An arginine set in a helix, just beyond a run of aspartates, distinguished the site studied here. The target was a DUF2795 domain-containing protein from an Actinomycetes bacterium, possibly a single domain of it, and the binder was an antibody Fv. All structures and effects on binding came from computation, not experiment.

Target: MAIFCNLEIIDAIRGIKFPITKSEILAYINNEDISEASKIALNKLKNREYGSIDEICENVKITCDLEIRNALSEMEFPADKNDIMDYARFRNYSEFVVKSLEDLPDSYIFKSISDICKELS

Starting design: VH: QVQLQESGPGLVKPSETLSLTCTVSGGSVSSSRWSWIRQPPGKGLEWIGYITKSRKTFYNPSLKSRVTISVDTAKNQFSLNLNSVTAADTAVYYCARGSAIYLSGYYGGQAMDVWGQGTPVTVSS VL: DIVMTQSPLSLPVTPGEPASMSCRSSQSLVLNFGNSYLDWYLQKPGQSPQLLIYLASNRASGVSDRFSGSGSGTNFTLKISRVEAEDVGVYYCMQRSLESGTFGPGTKVDIK

The predicted pose of the binder on its target:
Amino acid sequence: MAIFCNLEIIDAIRGIKFPITKSEILAYINNEDISEASKIALNKLKNREYGSIDEICENVKITCDLEIRNALSEMEFPADKNDIMDYARFRNYSEFVVKSLEDLPDSYIFKSISDICKELS
Amino acid sequence: QVQLQESGPGLVKPSETLSLTCTVSGGSVSSSRWSWIRQPPGKGLEWIGYITKSRKTFYNPSLKSRVTISVDTAKNQFSLNLNSVTAADTAVYYCARGSAIYLSGYYGGQAMDVWGQGTPVTVSS
Amino acid sequence: DIVMTQSPLSLPVTPGEPASMSCRSSQSLVLNFGNSYLDWYLQKPGQSPQLLIYLASNRASGVSDRFSGSGSGTNFTLKISRVEAEDVGVYYCMQRSLESGTFGPGTKVDIK
Repeated sequence: MAIFCNLEIIDAIRGIKFPITKSEILAYINNEDISEASKIALNKLKNREYGSIDEICENVKITCDLEIRNALSEMEFPADKNDIMDYARFRNYSEFVVKSLEDLPDSYIFKSISDICKELS
Repeated sequence: QVQLQESGPGLVKPSETLSLTCTVSGGSVSSSRWSWIRQPPGKGLEWIGYITKSRKTFYNPSLKSRVTISVDTAKNQFSLNLNSVTAADTAVYYCARGSAIYLSGYYGGQAMDVWGQGTPVTVSS
Repeated sequence: DIVMTQSPLSLPVTPGEPASMSCRSSQSLVLNFGNSYLDWYLQKPGQSPQLLIYLASNRASGVSDRFSGSGSGTNFTLKISRVEAEDVGVYYCMQRSLESGTFGPGTKVDIK
């Protein structure tokens, strides 16, 4: 499971005052212009208090959002996890992208970005 | 334990194709990344290329136009073809297994942890 | 393309004494998360290469703790704390920060 927020989540929650609960986070981001995948990920947070942005982001489940799709859009298929990780590593993509991909299964061979996204959900 | 053994002709004529095979025992050719490396007489190691589990190939840019690496799952082997050889291609050829490296759960690429014994190839008339 | 250099190219040693050799790359081998993608291999006389050190400073399985790697970015060092006769051979560094790997020219370690 990835433990790192994407950039749009970080930007959306940058102004939060801590400590904060899940419901207060969701209220805070209600009017923010972030993807549905990011909203779904924040909705999966445990119902508890969070003391920092880092603590929230350690608990956000990675979803297959536009940033990941764009990062992998030129990659040739088929590909296994190591191919995908090497592709991302050699291109120095963001920590969000690389950490999201760490949870992919090792033995599976992916035939498309859709196949990857199914395993990230 | 995985073991690797190179095989092929020791002598190849200039302009012909060098074909080598690496036989994998104690493991499956489908389970790892596989590399070829060569060493000209009295000189250092030169990386040739590798093939991944999903059959992607990556080649040394200086050799890319002449090199093909492939896998034969039925024979549990992988192979190197090098076209249009010259005397500069005289070397000992090694096959090697790539294995994934992890540090603190983070993927760190692959290193060549198992090598064949090497097979000498001479390119001569 | 990354150019790898090693010095010295020839390193005469006395058993029981320490030895040190260096490896340089023409560009940084650091990628995300701070690791340097540099490995060390030893080729003993008449043998195939064997992995000694991976990711600059991590000993491979079964490698003596007399060997240590250090450095980051473009400048790397391999040290042998106390040389033994079995350490004779050629030591190669190799970068794998790109899709295509590159070996250095090697440091040949011989007994004086």

Residues are numbered sequentially along each chain, and binder residues are marked VH or VL. VL initially lay against that arginine, target R89, while VH faced target D80, D83 and D86.

## VH 107 and VL 96

VH Y107->N + VL R96->L was expected to lower affinity sharply. In CDR-H3, the tyrosine had packed against target N82, M85 and D86 and hydrogen-bonded to D86 and, through its backbone, E102. Leucine removed a positive charge near target R89, but asparagine offered little packing surface. No reliable pose emerged, and neither mutation could be blamed alone.

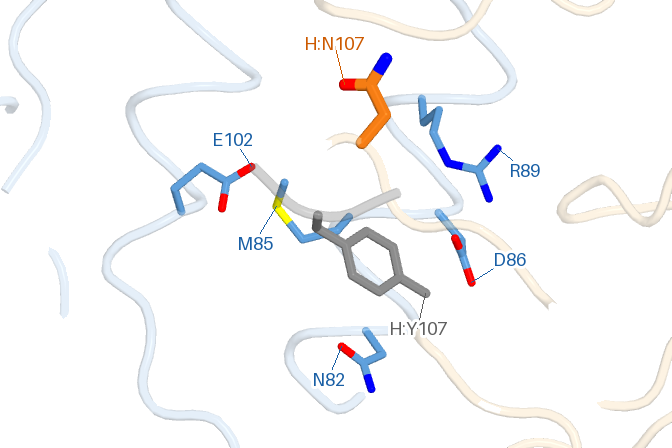
VH Y107->N laid onto the earlier pose, with the old side chain gray, the new one orange, and target N82, M85, D86, R89 and E102 blue. In every panel, a dashed line is a polar contact in that particular model; the description keeps to bonds found in a majority of the models.

## VH 54 and 107

Following VH S54->R + VH Y107->R, the binder was predicted to bind far less tightly. The CDR-H2 serine had touched target A79 and hydrogen-bonded to D83. Arginines might seem suited to this acidic patch, yet the complex could not be modelled with confidence.

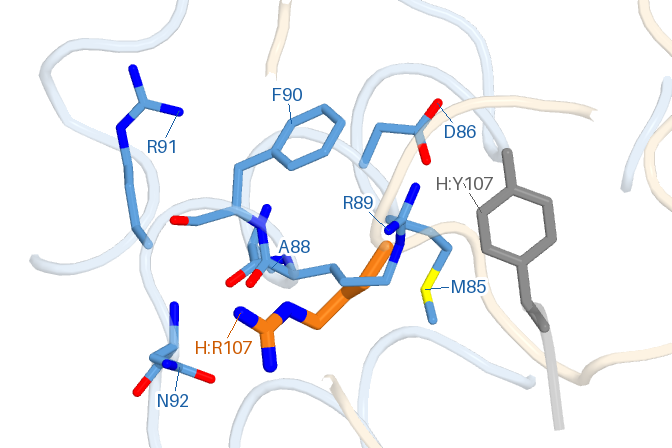
VH Y107->R laid onto the earlier pose, near target M85, D86 and R89.

## Arginine at VH 107

Relative to the best design so far, VH Y107->R alone made the computed interaction much weaker. With no dependable pose, this mutation sufficed to explain the preceding loss. A flexible cation probably could not replace a flat ring against target N82, M85 and D86.

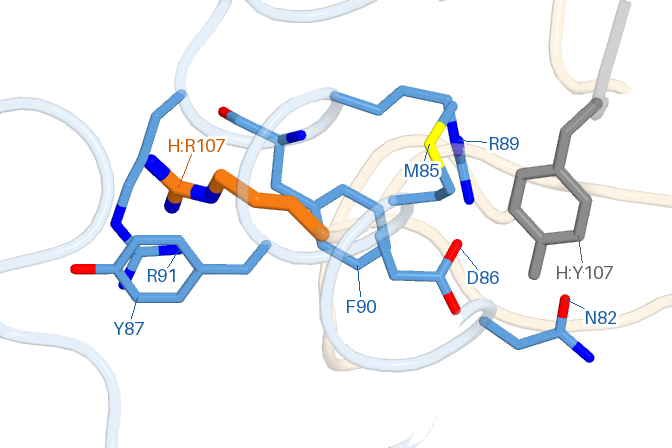
VH Y107->R superimposed on the earlier pose, beside target N82, M85 and D86.

## VH 53 and 103

With VH K53->S + VH L103->G, the variant was predicted to rank far below the best design so far. Serine could not keep the lysine's salt bridge to target D80. The leucine had no persistent target contact, although glycine may have loosened CDR-H3. The pose became uncertain, and the two effects could not be separated.

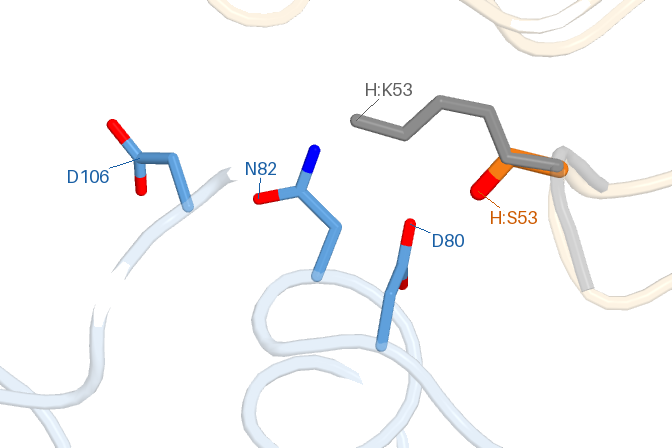
VH K53->S laid onto the earlier pose, near target D80, N82 and D106.

## VH 52 and 107

Carrying VH T52->I + VH Y107->F, the binder was expected to bind much less strongly. Each mutation removed a hydroxyl from a residue hydrogen-bonded to a target aspartate, D83 and D86 respectively. No trustworthy pose remained, suggesting that at least one position needed a polar partner for its carboxylate.

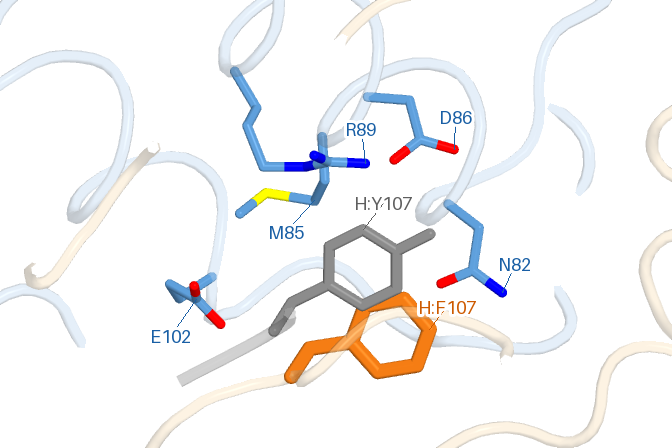
VH Y107->F placed on the earlier pose, beside target N82, M85 and D86.

## VH 33 and VL 33

VH R33->Y + VL F33->N was expected to reduce affinity greatly. The CDR-H1 arginine had formed a salt bridge with target D86, and the CDR-L1 phenylalanine had rested on E95, V98 and K99. Losing either the charge or the nonpolar surface could explain why no convincing pose was found.

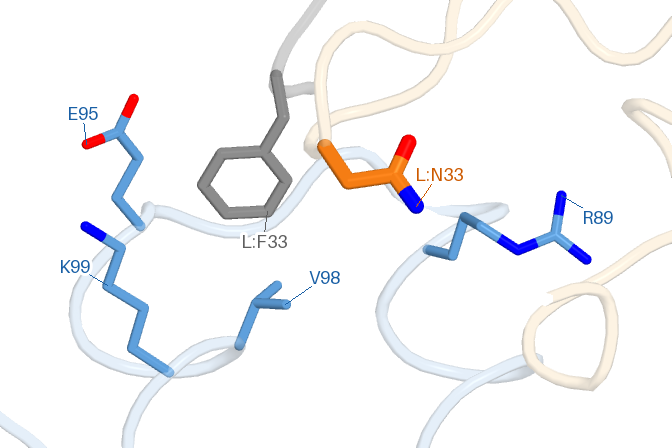
VL F33->N laid onto the earlier pose, near target E95, V98 and K99.

## VL 31 and 98

Following VL L31->W + VL L98->M, the binder was predicted to bind about as tightly as before. Tryptophan kept the packing on target R89, hydrogen-bonded to its backbone and reached N92, but VL N32 lost its own N92 contacts, perhaps cancelling the gain. Methionine, like leucine, only grazed target F90. The starting design was retained.

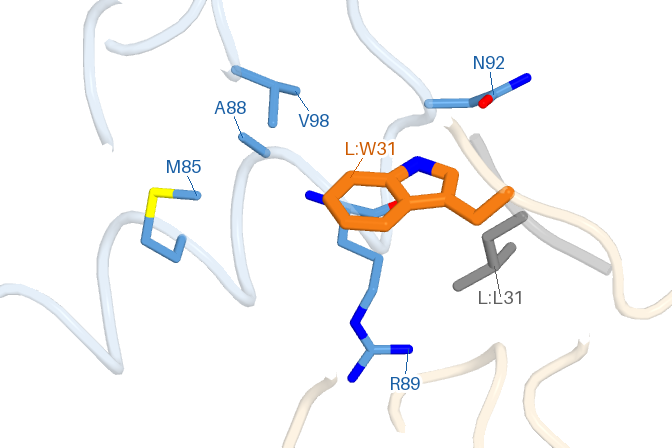
VL L31->W beside target A88, R89 and N92.

## Lysine at VH 107

VH Y107->K made the modelled interaction far weaker than in the best design so far. Like arginine, lysine gave no reliable pose, again suggesting that a positive charge near target D86 was no substitute for tyrosine's packing and hydrogen bonding.

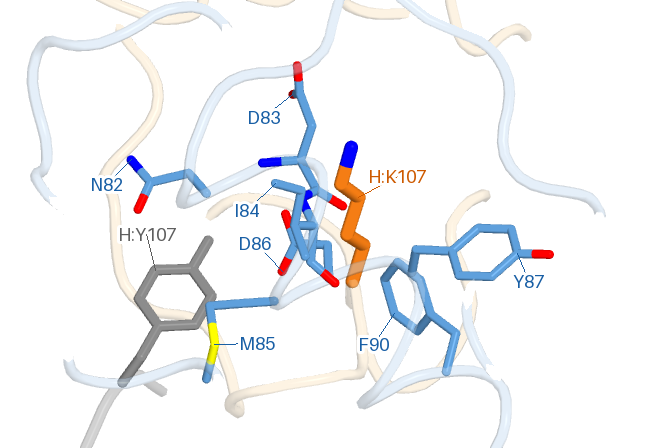
VH Y107->K overlaid on the earlier pose, near target N82, M85 and D86.

## VH 54

With VH S54->A, the variant was predicted to rank above the best design so far, and it was carried forward. Alanine gave up the hydrogen bond to target D83 but kept A79, reached I109 and made a backbone hydrogen bond to D80. VH R33 gained a salt bridge to D83, while VH K53 exchanged its D80 salt bridge for packing. A methyl group apparently suited this nonpolar spot and left D83 available to the arginine.

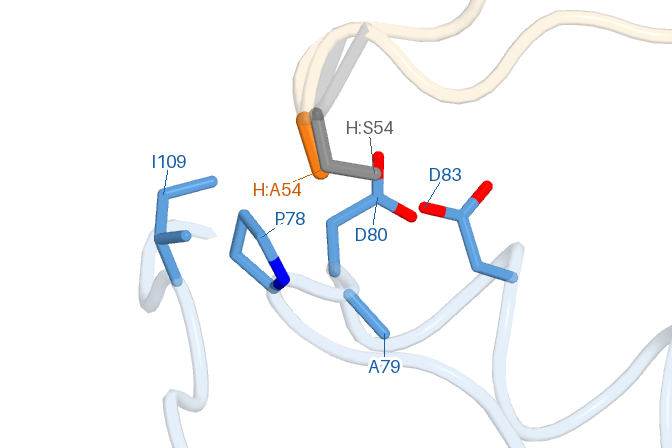
VH S54->A among target A79, D80, D83 and I109.

## VH 102 and VL 37

Given VH Y102->F + VL Y37->F, the binder was expected to bind much less strongly. The VH tyrosine had only brushed target N82, E102 and D106, and the VL tyrosine R89. Such slight contacts did not explain why removing the hydroxyls left no credible pose.

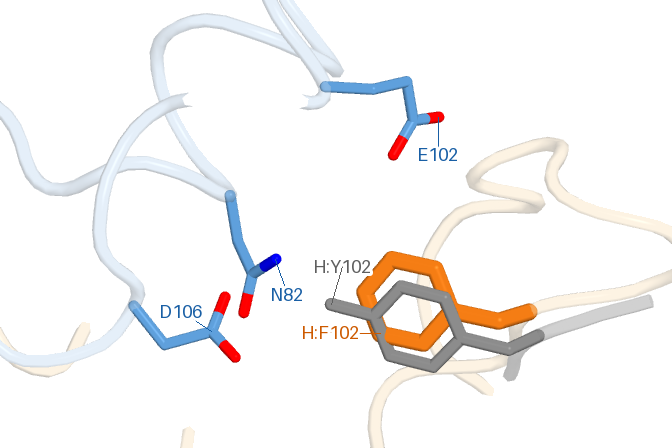
VH Y102->F laid onto the earlier pose, near target N82, E102 and D106.

## VH 54 and 110

VH A54->S + VH Q110->T was expected to lower affinity severely. The reversion removed the alanine that packed on target A79 and I109, and no reliable pose remained. Because the starting design had tolerated serine, the CDR-H3 glutamine was implicated, although its marginal contact with target N82 offered little explanation.

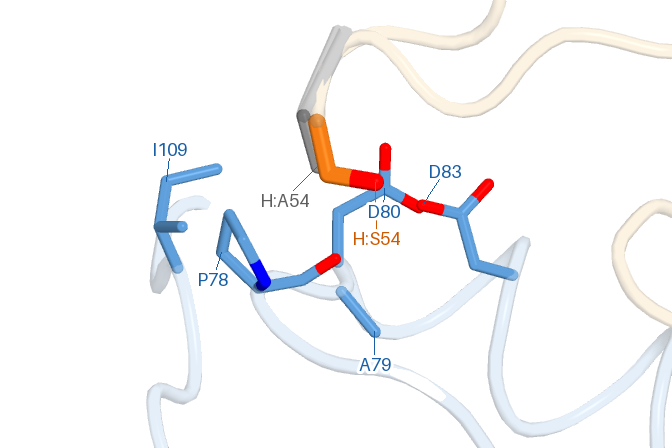
VH A54->S placed on the earlier pose, near target A79, D83 and I109.

## VH 52 and 108

Following VH T52->S + VH G108->Y, the binder was predicted to bind more tightly, and both mutations were kept. Serine preserved the hydrogen bond to target D83 with less packing. Tyrosine lay against target R89, where glycine had made no lasting contact, and VL N32 also engaged R89 as VL L31 withdrew. Aromatic rings pair well with arginine, but neither mutation was tested alone.

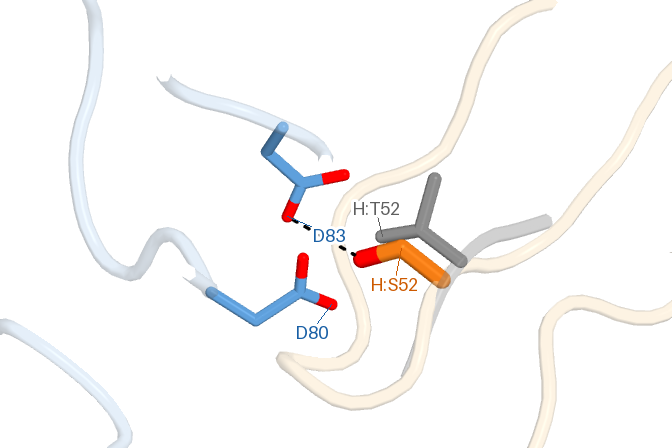
VH T52->S beside target D80 and D83.

## Lysine at VH 33

Relative to the best design so far, VH R33->K made the predicted interaction far weaker. Arginine had bridged target D83 and D86, whereas lysine scarcely reached D86. VH Y108 and VL N32 also lost contacts with target R89. Charge alone was evidently insufficient, probably because spanning both carboxylates required the broad guanidinium group.

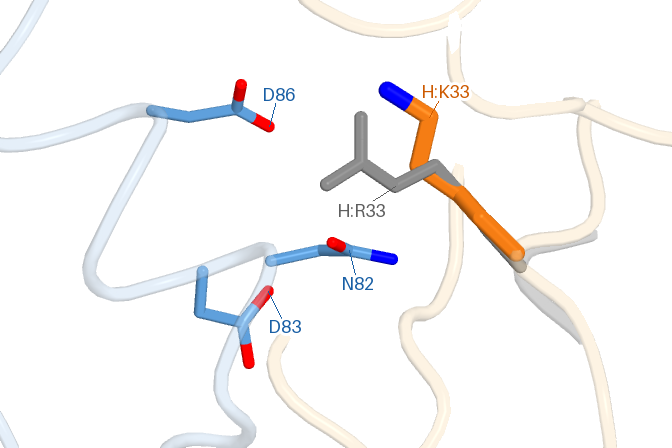
VH R33->K near target N82, D83 and D86.

## VH 53 and VL 33

With VH K53->R + VL F33->L, the variant was predicted to rank above the best design so far, and it was adopted. Arginine kept the lysine's contacts and added salt bridges to target D80 and D106. Leucine still packed on target R89, E95 and V98 but lost K99, while VL L31 returned to R89. The new salt bridges were a plausible source of the gain, though the mutations were not separated.

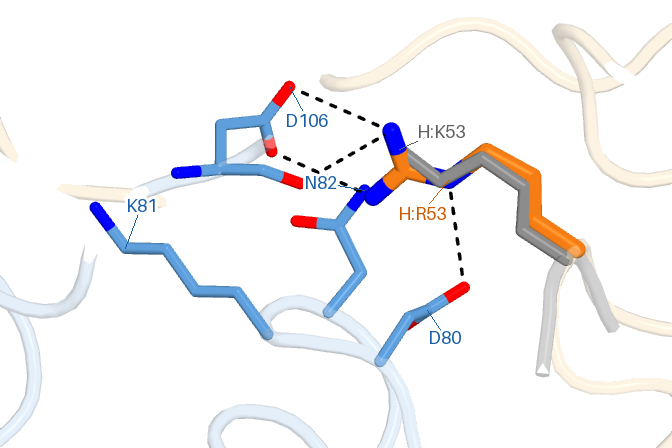
VH K53->R among target D80, K81, N82 and D106.

## The resulting design

The best design overall combined VH T52->S + K53->R + S54->A + G108->Y with VL F33->L. It had a confidently modelled interface and was predicted to bind far better than the starting design.

Final design: VH: QVQLQESGPGLVKPSETLSLTCTVSGGSVSSSRWSWIRQPPGKGLEWIGYISRARKTFYNPSLKSRVTISVDTAKNQFSLNLNSVTAADTAVYYCARGSAIYLSGYYYGQAMDVWGQGTPVTVSS VL: DIVMTQSPLSLPVTPGEPASMSCRSSQSLVLNLGNSYLDWYLQKPGQSPQLLIYLASNRASGVSDRFSGSGSGTNFTLKISRVEAEDVGVYYCMQRSLESGTFGPGTKVDIK

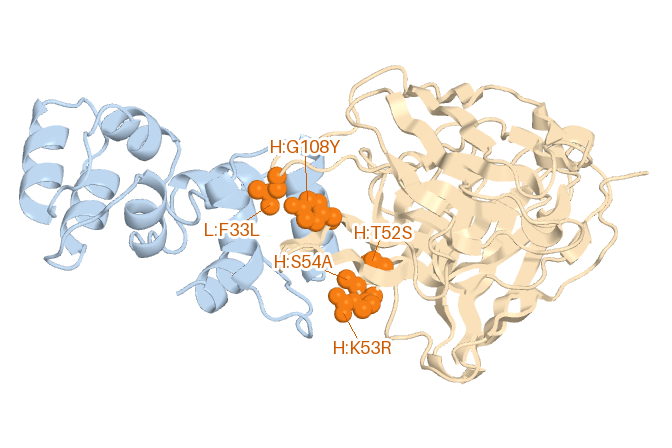
The final complex, with the target pale blue, the binder pale orange and side chains that differ from the start as orange spheres.

The predictions favored arginine where target aspartates came in pairs: VH 33 for D83 and D86 and, less certainly, VH 53 for D80 and D106. They favored tyrosine at VH 107 against N82, M85 and D86, a small hydroxyl-bearing residue at VH 52 for D83, and alanine at VH 54 beside A79 and I109. Around target R89, the preferred design placed tyrosines at VH 108 and VL 37 and nonpolar side chains at VL 31 and 33, while VL E99 paired with target R91.

The clearest things to avoid were lysine at VH 33 and either arginine or lysine at VH 107, despite the acidic surroundings. Paired mutations also argued for caution in removing interface hydroxyls or altering CDR-H3 residues that appeared to contact little.